Biochemist: The target is prefoldin subunit 2 from Bacillariophyta.

Target sequence: MATTAVPQAVAQKYRELTQDCQQLMSKIAELETDRNEHKLVEETLEPLDPDRRAFRLVGGVLVERTVKEVLPSVRTNRENMEKVIGNLTERLNTKQKETAEFRKKHNLVEGKDPRT

Starting nanobody: DVQLVESGGGSVQAGGSLRLSCAASGKTSTIKIMGWFRQAPGKEREGVAAGNRYLDETYYADSVKGRFTVSLDNAENTVYLQMNSLKPEDTALYYCAASTWFSDDPLDPAGYAYWGQGTQVTVSS

Backbone model:
């Protein structure tokens, strides 16, 4: 008995915890990409004449607008994405601590499926 | 892109309940907010309820607060609208909508790029 098999309930919980972390990290990375794209559009539009023609994507369709129509909405969406990223980052930090505590409690190896 | 299919509409007497469903398909990972809108004859389309897919936050028009509940099933890419204590003024064509943005006002139809065909809800006295 050099190695004791991990109970199925413990293995399942650990898999759930690690999957939750991975999903949060993936969501954060996806939103950071979208946020950076919005920031680039915002920086491009900011010095332009407010009446200058600008296009906005609405569901994959370009809609002709002006800078003064587009810039506030792009800025607001970027700001809202930053709030969501912040919230998800807090959830990730909490879940990572929970996962680390669960791993210590059950003597698990980081990043490994306990059933292999 | 995203396709939305509503179901669950129908006729009910005042005080009754209905549950609407909207299944999303296609590039559903791009969806950030799902919402329910309605349009009665002779009126403009108005926001009813919406849910933030990332934060699990919900938003309601004042006229439906306490009676309607929006919920999201992210695993099934489905949004629901539970409508209780229905009134004749709730009679409308109900639309499901999806947004790829986190707009200021989840009940503003201008923030939504994808729309279902609508499902009729009729509430009789």

Structural biologist: All structures and binding changes here are computed rather than measured, with outcomes reflecting how a structure prediction model scores each variant's interface.

Biochemist: Numbering the nanobody sequentially, the first candidate combines p.Thr30Arg in CDR1 and p.Ala110Lys in CDR3. Neither original residue consistently touches the target. What happens?

Structural biologist: Predicted binding is improved, making this the working design. Arg30 forms salt bridges with the target's Asp34 and Glu37, while Lys110 finds no regular partner. Positive charge plausibly suits that acidic patch, but neither replacement is tested alone.

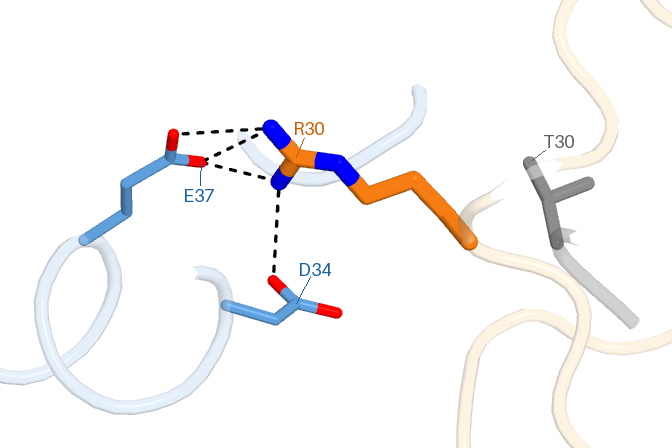
The p.Thr30Arg site, with the old side chain gray, the new one orange, and target residues Asp34 and Glu37 blue. Only one of the repeated predictions is pictured each time, with dashes for its possible hydrogen bonds; the discussion ignores those that don't recur across predictions.

Biochemist: What about p.Arg30Gln with p.Phe102Trp? Arg30 makes those salt bridges, and CDR3's Phe102 rests against target Leu31, Asn80, Met81 and Val84.

Structural biologist: Computed binding goes down sharply, and the nanobody cannot be placed reliably. Tryptophan may be too bulky for that mostly hydrophobic patch, though the two effects are inseparable here.

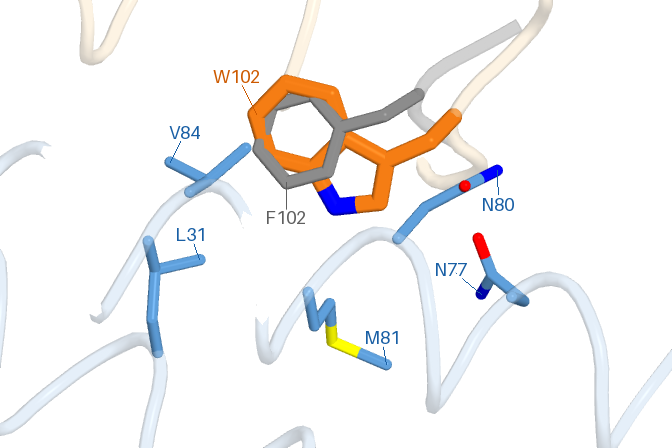
The p.Phe102Trp site with target Leu31, Asn80, Met81 and Val84.

Biochemist: And p.Arg53Tyr in CDR2, where arginine only grazes the target's Lys27?

Structural biologist: Predicted binding is essentially unchanged, so Arg53 stays. Tyrosine also just brushes Lys27, suggesting little contact is gained or lost.

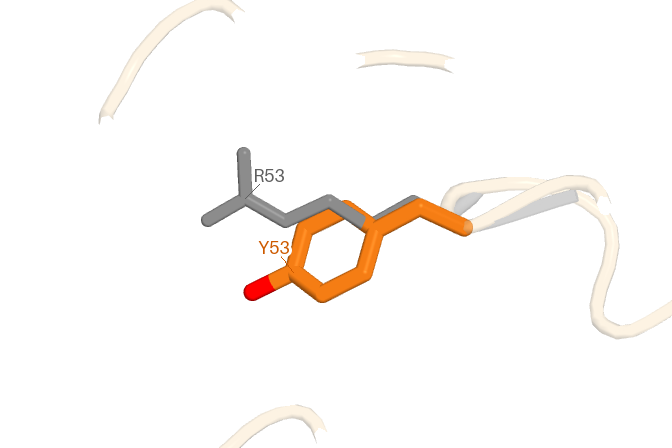
The p.Arg53Tyr site, with no target residue near enough to draw.

Biochemist: Its neighbor Tyr54 lies against target Lys27, Leu31 and Leu88, with a hydrogen bond to Glu30 and a backbone hydrogen bond to Lys27. What does p.Tyr54Gln do?

Structural biologist: Predicted affinity decreases greatly, and no dependable arrangement emerges. Glutamine can hydrogen-bond, but probably cannot cover the leucines as a ring does.

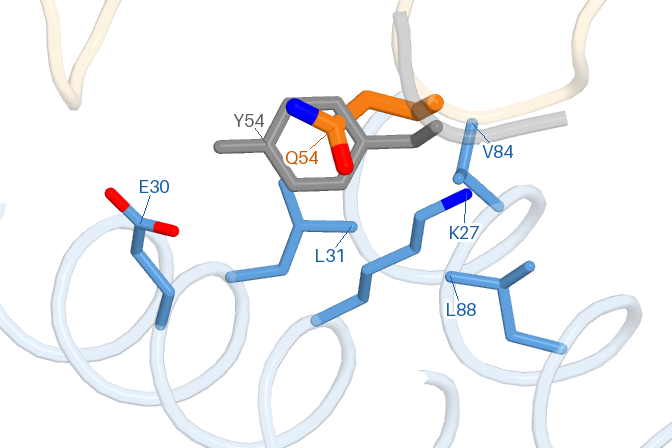
The p.Tyr54Gln site with target Lys27, Glu30, Leu31 and Leu88.

Biochemist: Take p.Leu55Glu with p.Phe102Ile. CDR2's Leu55 touches target Val84, Asn87 and Leu88 and has a backbone hydrogen bond to Arg91; Phe102 covers the target's Met81 patch.

Structural biologist: Predicted binding is much weaker, with no trustworthy placement. A charge beside hydrophobic residues could be costly, as could losing the aromatic ring.

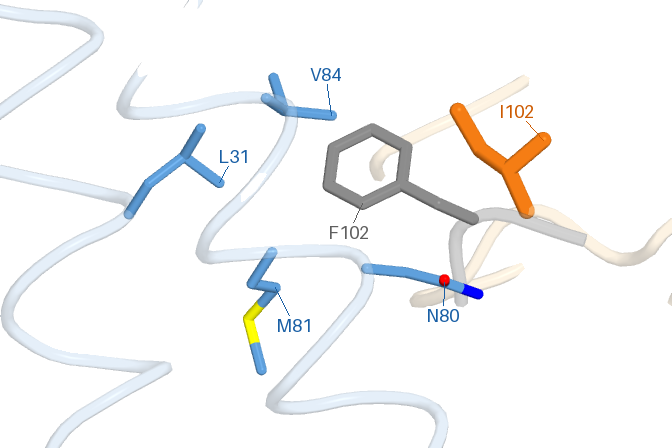
The p.Phe102Ile replacement overlaid on the earlier pose, with target Leu31, Asn80, Met81 and Val84.

Biochemist: How does p.Arg30Gly fare, given arginine's pairing with target Asp34 and Glu37?

Structural biologist: Computed binding stays about level, and the working design keeps Arg30. Glycine makes no persistent contact, so those salt bridges appear dispensable and do not readily explain the first candidate's gain.

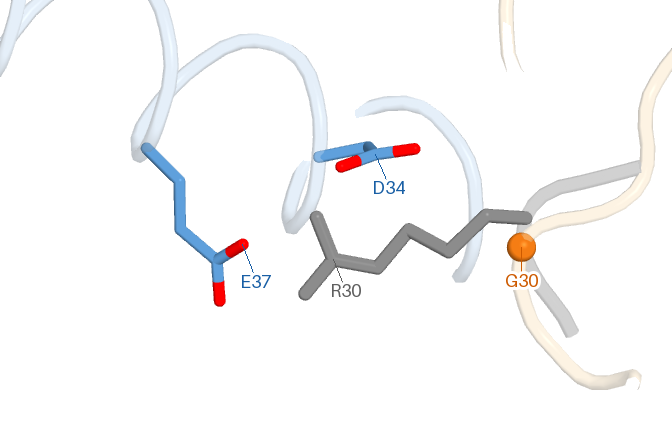
The p.Arg30Gly site with target Asp34 and Glu37.

Biochemist: In CDR3, Trp101 leans on target Val61, Ser73, Val74 and Asn77. What follows from p.Trp101Gln?

Structural biologist: Predicted affinity increases, and this becomes the working design. Gln101 touches and hydrogen-bonds to Asn77, although Phe102 loses a backbone hydrogen bond to target Asn80. A smaller polar side chain may suit Asn77 better than a bulky ring.

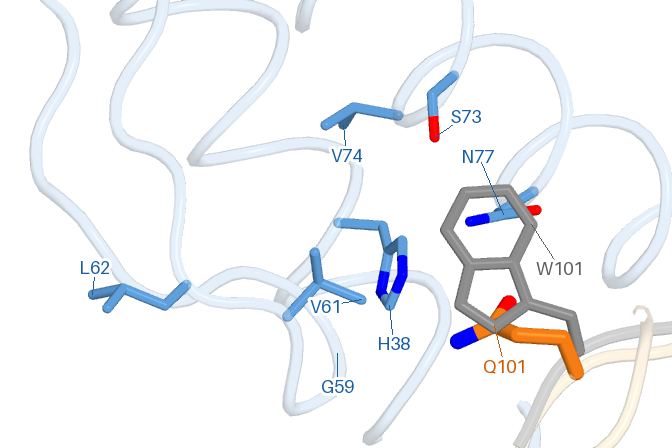
The p.Trp101Gln site with target Val61, Ser73, Val74 and Asn77.

Biochemist: What about p.Leu55Lys with p.Phe102Arg? Both original residues touch target Val84, with Leu55 also reaching Leu88 and Phe102 reaching Leu31 and Met81.

Structural biologist: This candidate is far inferior by the score, and its position on the target is uncertain. Two positive charges probably sit poorly on this nonpolar surface.

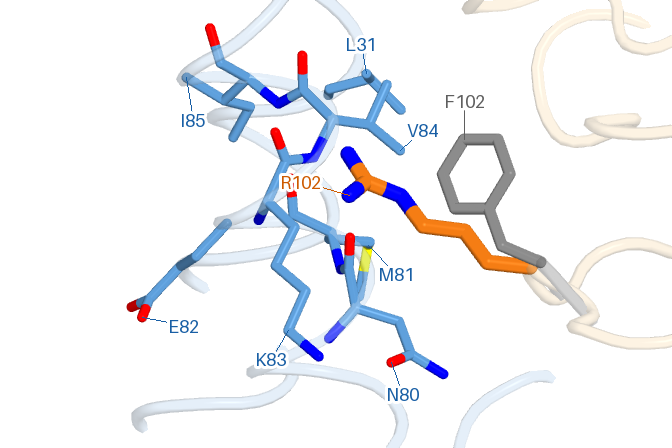
The p.Phe102Arg replacement overlaid on the earlier pose, with target Leu31, Met81 and Val84.

Biochemist: Consider p.Tyr54Trp with p.Phe102Tyr, changing the rings that meet target Lys27, Leu31 and Leu88, and the Met81 patch, respectively.

Structural biologist: Predicted binding is greatly reduced. Trp54 touches target Lys27 and Val84, and Tyr102 touches Asn77, Asn80 and Met81, so neither reaches Leu31. Polar contacts appear elsewhere, but the nanobody's Lys32 also leaves Leu31, and Leu55 loses its bond to target Arg91. The larger rings may shift the binder off its hydrophobic footing.

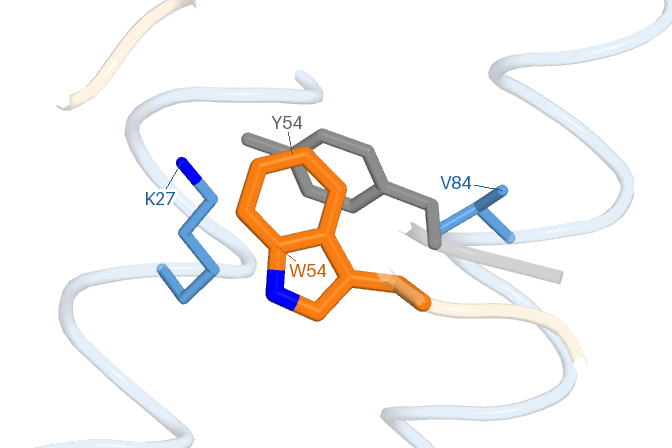
The p.Tyr54Trp site, with the old binder overlaid on the new pose beside target Lys27 and Val84.

Biochemist: And p.Tyr54Lys alone, where tyrosine contacts those target leucines and Glu30?

Structural biologist: Computed binding goes down steeply, without a reliable pose. Lysine could in principle pair with Glu30, but it lacks the ring and may be repelled by the target's Lys27.

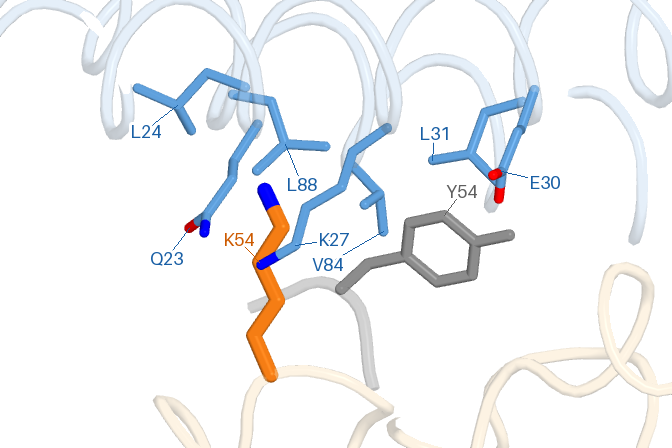
The p.Tyr54Lys replacement overlaid on the earlier pose, with target Lys27, Glu30, Leu31 and Leu88.

Biochemist: Tyr54 also lies along target Lys27. What does p.Tyr54Asp give?

Structural biologist: Much weaker predicted binding, and an unresolved placement. With both charges and neutral glutamine disfavored, the likely common problem is lost ring packing.

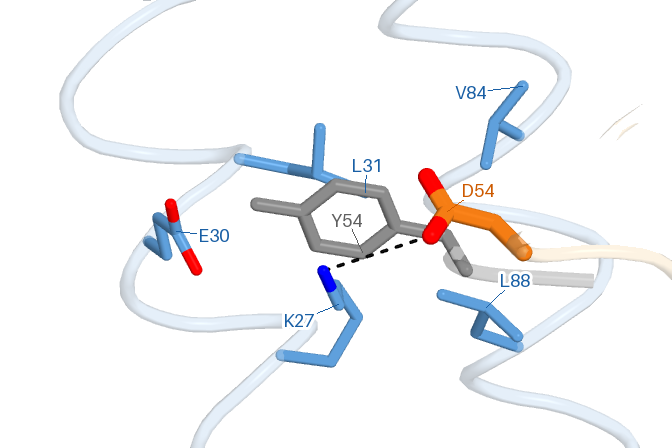
The p.Tyr54Asp site with target Lys27, Glu30, Leu31 and Leu88.

Biochemist: Next is p.Arg30Lys with p.Leu55Arg. Arg30 meets the target's acidic pair, and Leu55 its Val84, Asn87 and Leu88.

Structural biologist: Predicted affinity decreases markedly, leaving no convincing complex. Since position 30 tolerated even glycine, I suspect Arg55, which brings charge to a hydrophobic spot near target Arg91.

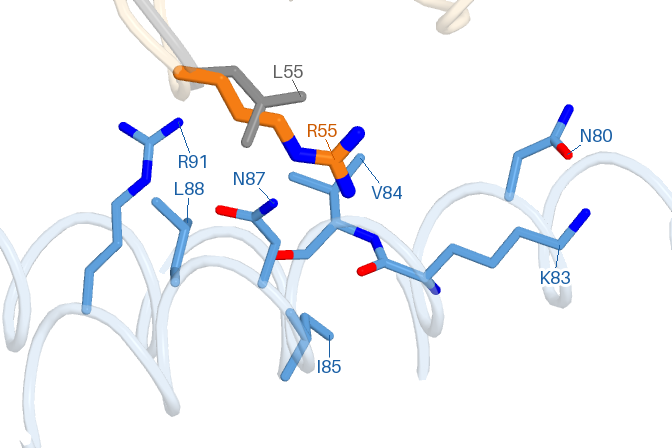
The p.Leu55Arg replacement overlaid on the earlier pose, with target Val84, Asn87, Leu88 and Arg91.

Biochemist: How about p.Tyr54Phe with p.Phe102Tyr? Both current rings touch target Leu31, and Tyr54 hydrogen-bonds to Glu30.

Structural biologist: Predicted binding is heavily reduced. Phe54 still meets target Lys27, Leu31 and Leu88, but without tyrosine's hydrogen bonds. Tyr102 no longer reaches Leu31, and Leu55's bond to target Arg91 disappears. The added hydroxyl at 102 may fit poorly, though either replacement could contribute.

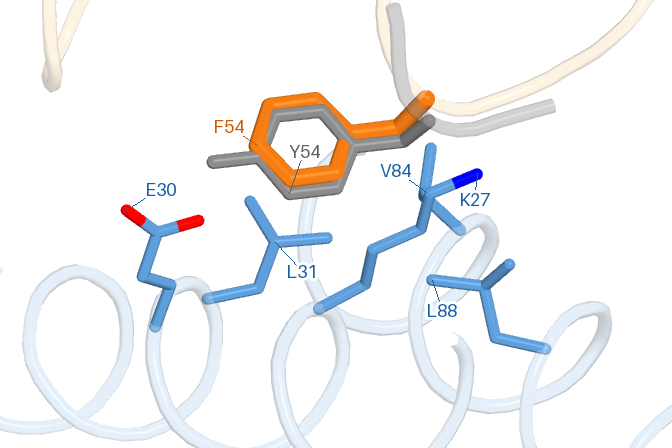
The p.Tyr54Phe site with target Lys27, Glu30, Leu31 and Leu88.

Biochemist: And p.Tyr54Leu with p.Phe102Tyr, changing the same two residues over target Leu31?

Structural biologist: By the score, it is far inferior to the working design. No pose is firm enough to interpret; leucine may be a poor substitute for a flat ring, and Tyr102 remains suspect.

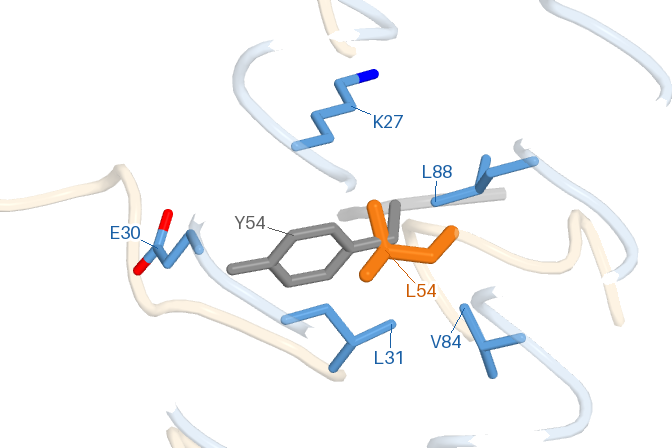
The p.Tyr54Leu site with target Lys27, Glu30, Leu31 and Leu88.

Biochemist: What of p.Ile33Tyr with p.Tyr54Phe? CDR1's Ile33 has no regular target contact, while Tyr54 meets target Lys27, Glu30, Leu31 and Leu88.

Structural biologist: Computed binding goes up, and both replacements enter the working design. Phe54 rests against all four residues and keeps the backbone hydrogen bond to Lys27. Tyr33 has no lasting target contact, so the contacts do not clearly explain the gain. The hydroxyl at 54 seems unnecessary here, casting further suspicion on Tyr102 in the earlier pairing.

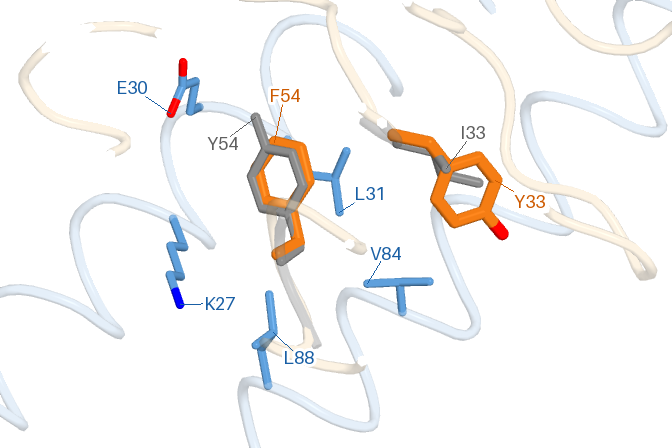
The p.Tyr54Phe and p.Ile33Tyr replacements with target Lys27, Glu30, Leu31 and Leu88.

Biochemist: What happens with p.Arg30Tyr and p.Leu55Ile? Arg30 pairs with target Asp34 and Glu37; Leu55 contacts Val84, Asn87, Leu88 and Arg91.

Structural biologist: Predicted binding is far weaker. Tyr30 touches Asp34 and hydrogen-bonds to Glu37. Ile55 meets Leu88 and Arg91 but loses Val84, Asn87 and the backbone hydrogen bond, while the nanobody's Asp56 loses its salt bridge to target Lys27. Isoleucine's branching near the backbone may unsettle CDR2, although its effect is not isolated.

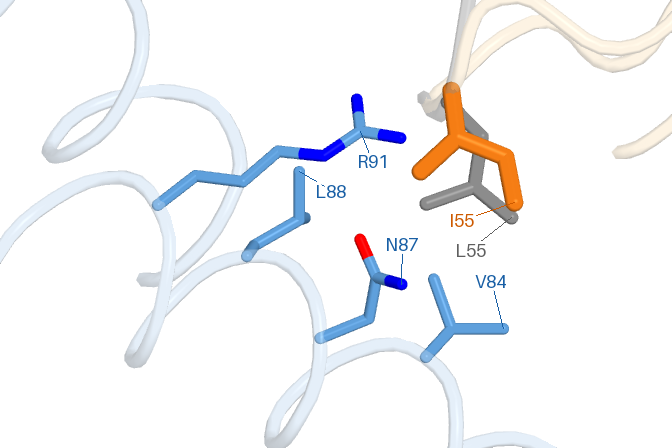
The p.Leu55Ile site with target Val84, Asn87, Leu88 and Arg91.

Biochemist: Which design comes out best overall?

Structural biologist: The one carrying p.Thr30Arg, p.Ile33Tyr, p.Tyr54Phe, p.Trp101Gln and p.Ala110Lys. Its predicted binding is much stronger than the starting nanobody's, with moderate confidence in the modelled interface.

Final sequence: DVQLVESGGGSVQAGGSLRLSCAASGKTSRIKYMGWFRQAPGKEREGVAAGNRFLDETYYADSVKGRFTVSLDNAENTVYLQMNSLKPEDTALYYCAASTQFSDDPLDPKGYAYWGQGTQVTVSS

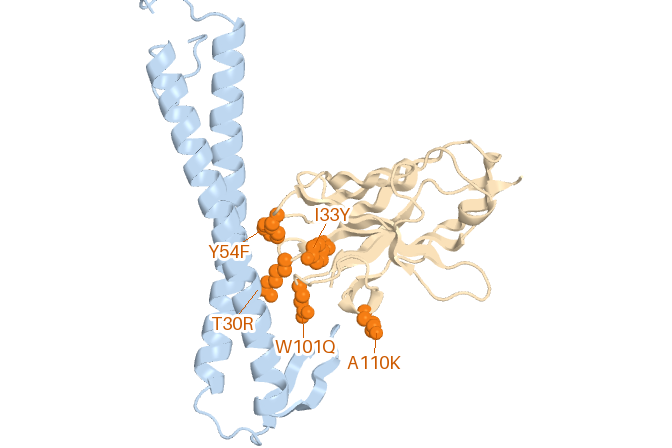
The whole final complex, with the target pale blue, the binder pale orange, and side chains that differ from the start as orange spheres.

Biochemist: So what does this target want from a binder?

Structural biologist: The predictions favor closely fitting hydrophobic side chains over the target's helical Leu31, Met81, Val84 and Leu88. In the nanobody, that means phenylalanine or tyrosine at 54, leucine at 55 and phenylalanine at 102, though 55 and 102 are only ever changed alongside another position. At 101, glutamine facing target Asn77 is preferred to tryptophan.

Around this core, the binder's Arg30, Lys32 and Arg53 pair with target acids and Asp56 with Lys27, although Arg30's bridges seem optional. The predictions argue against charges at 54, 55 or 102, against losing the ring at 54, and, more tentatively, against larger rings in the core or isoleucine at 55.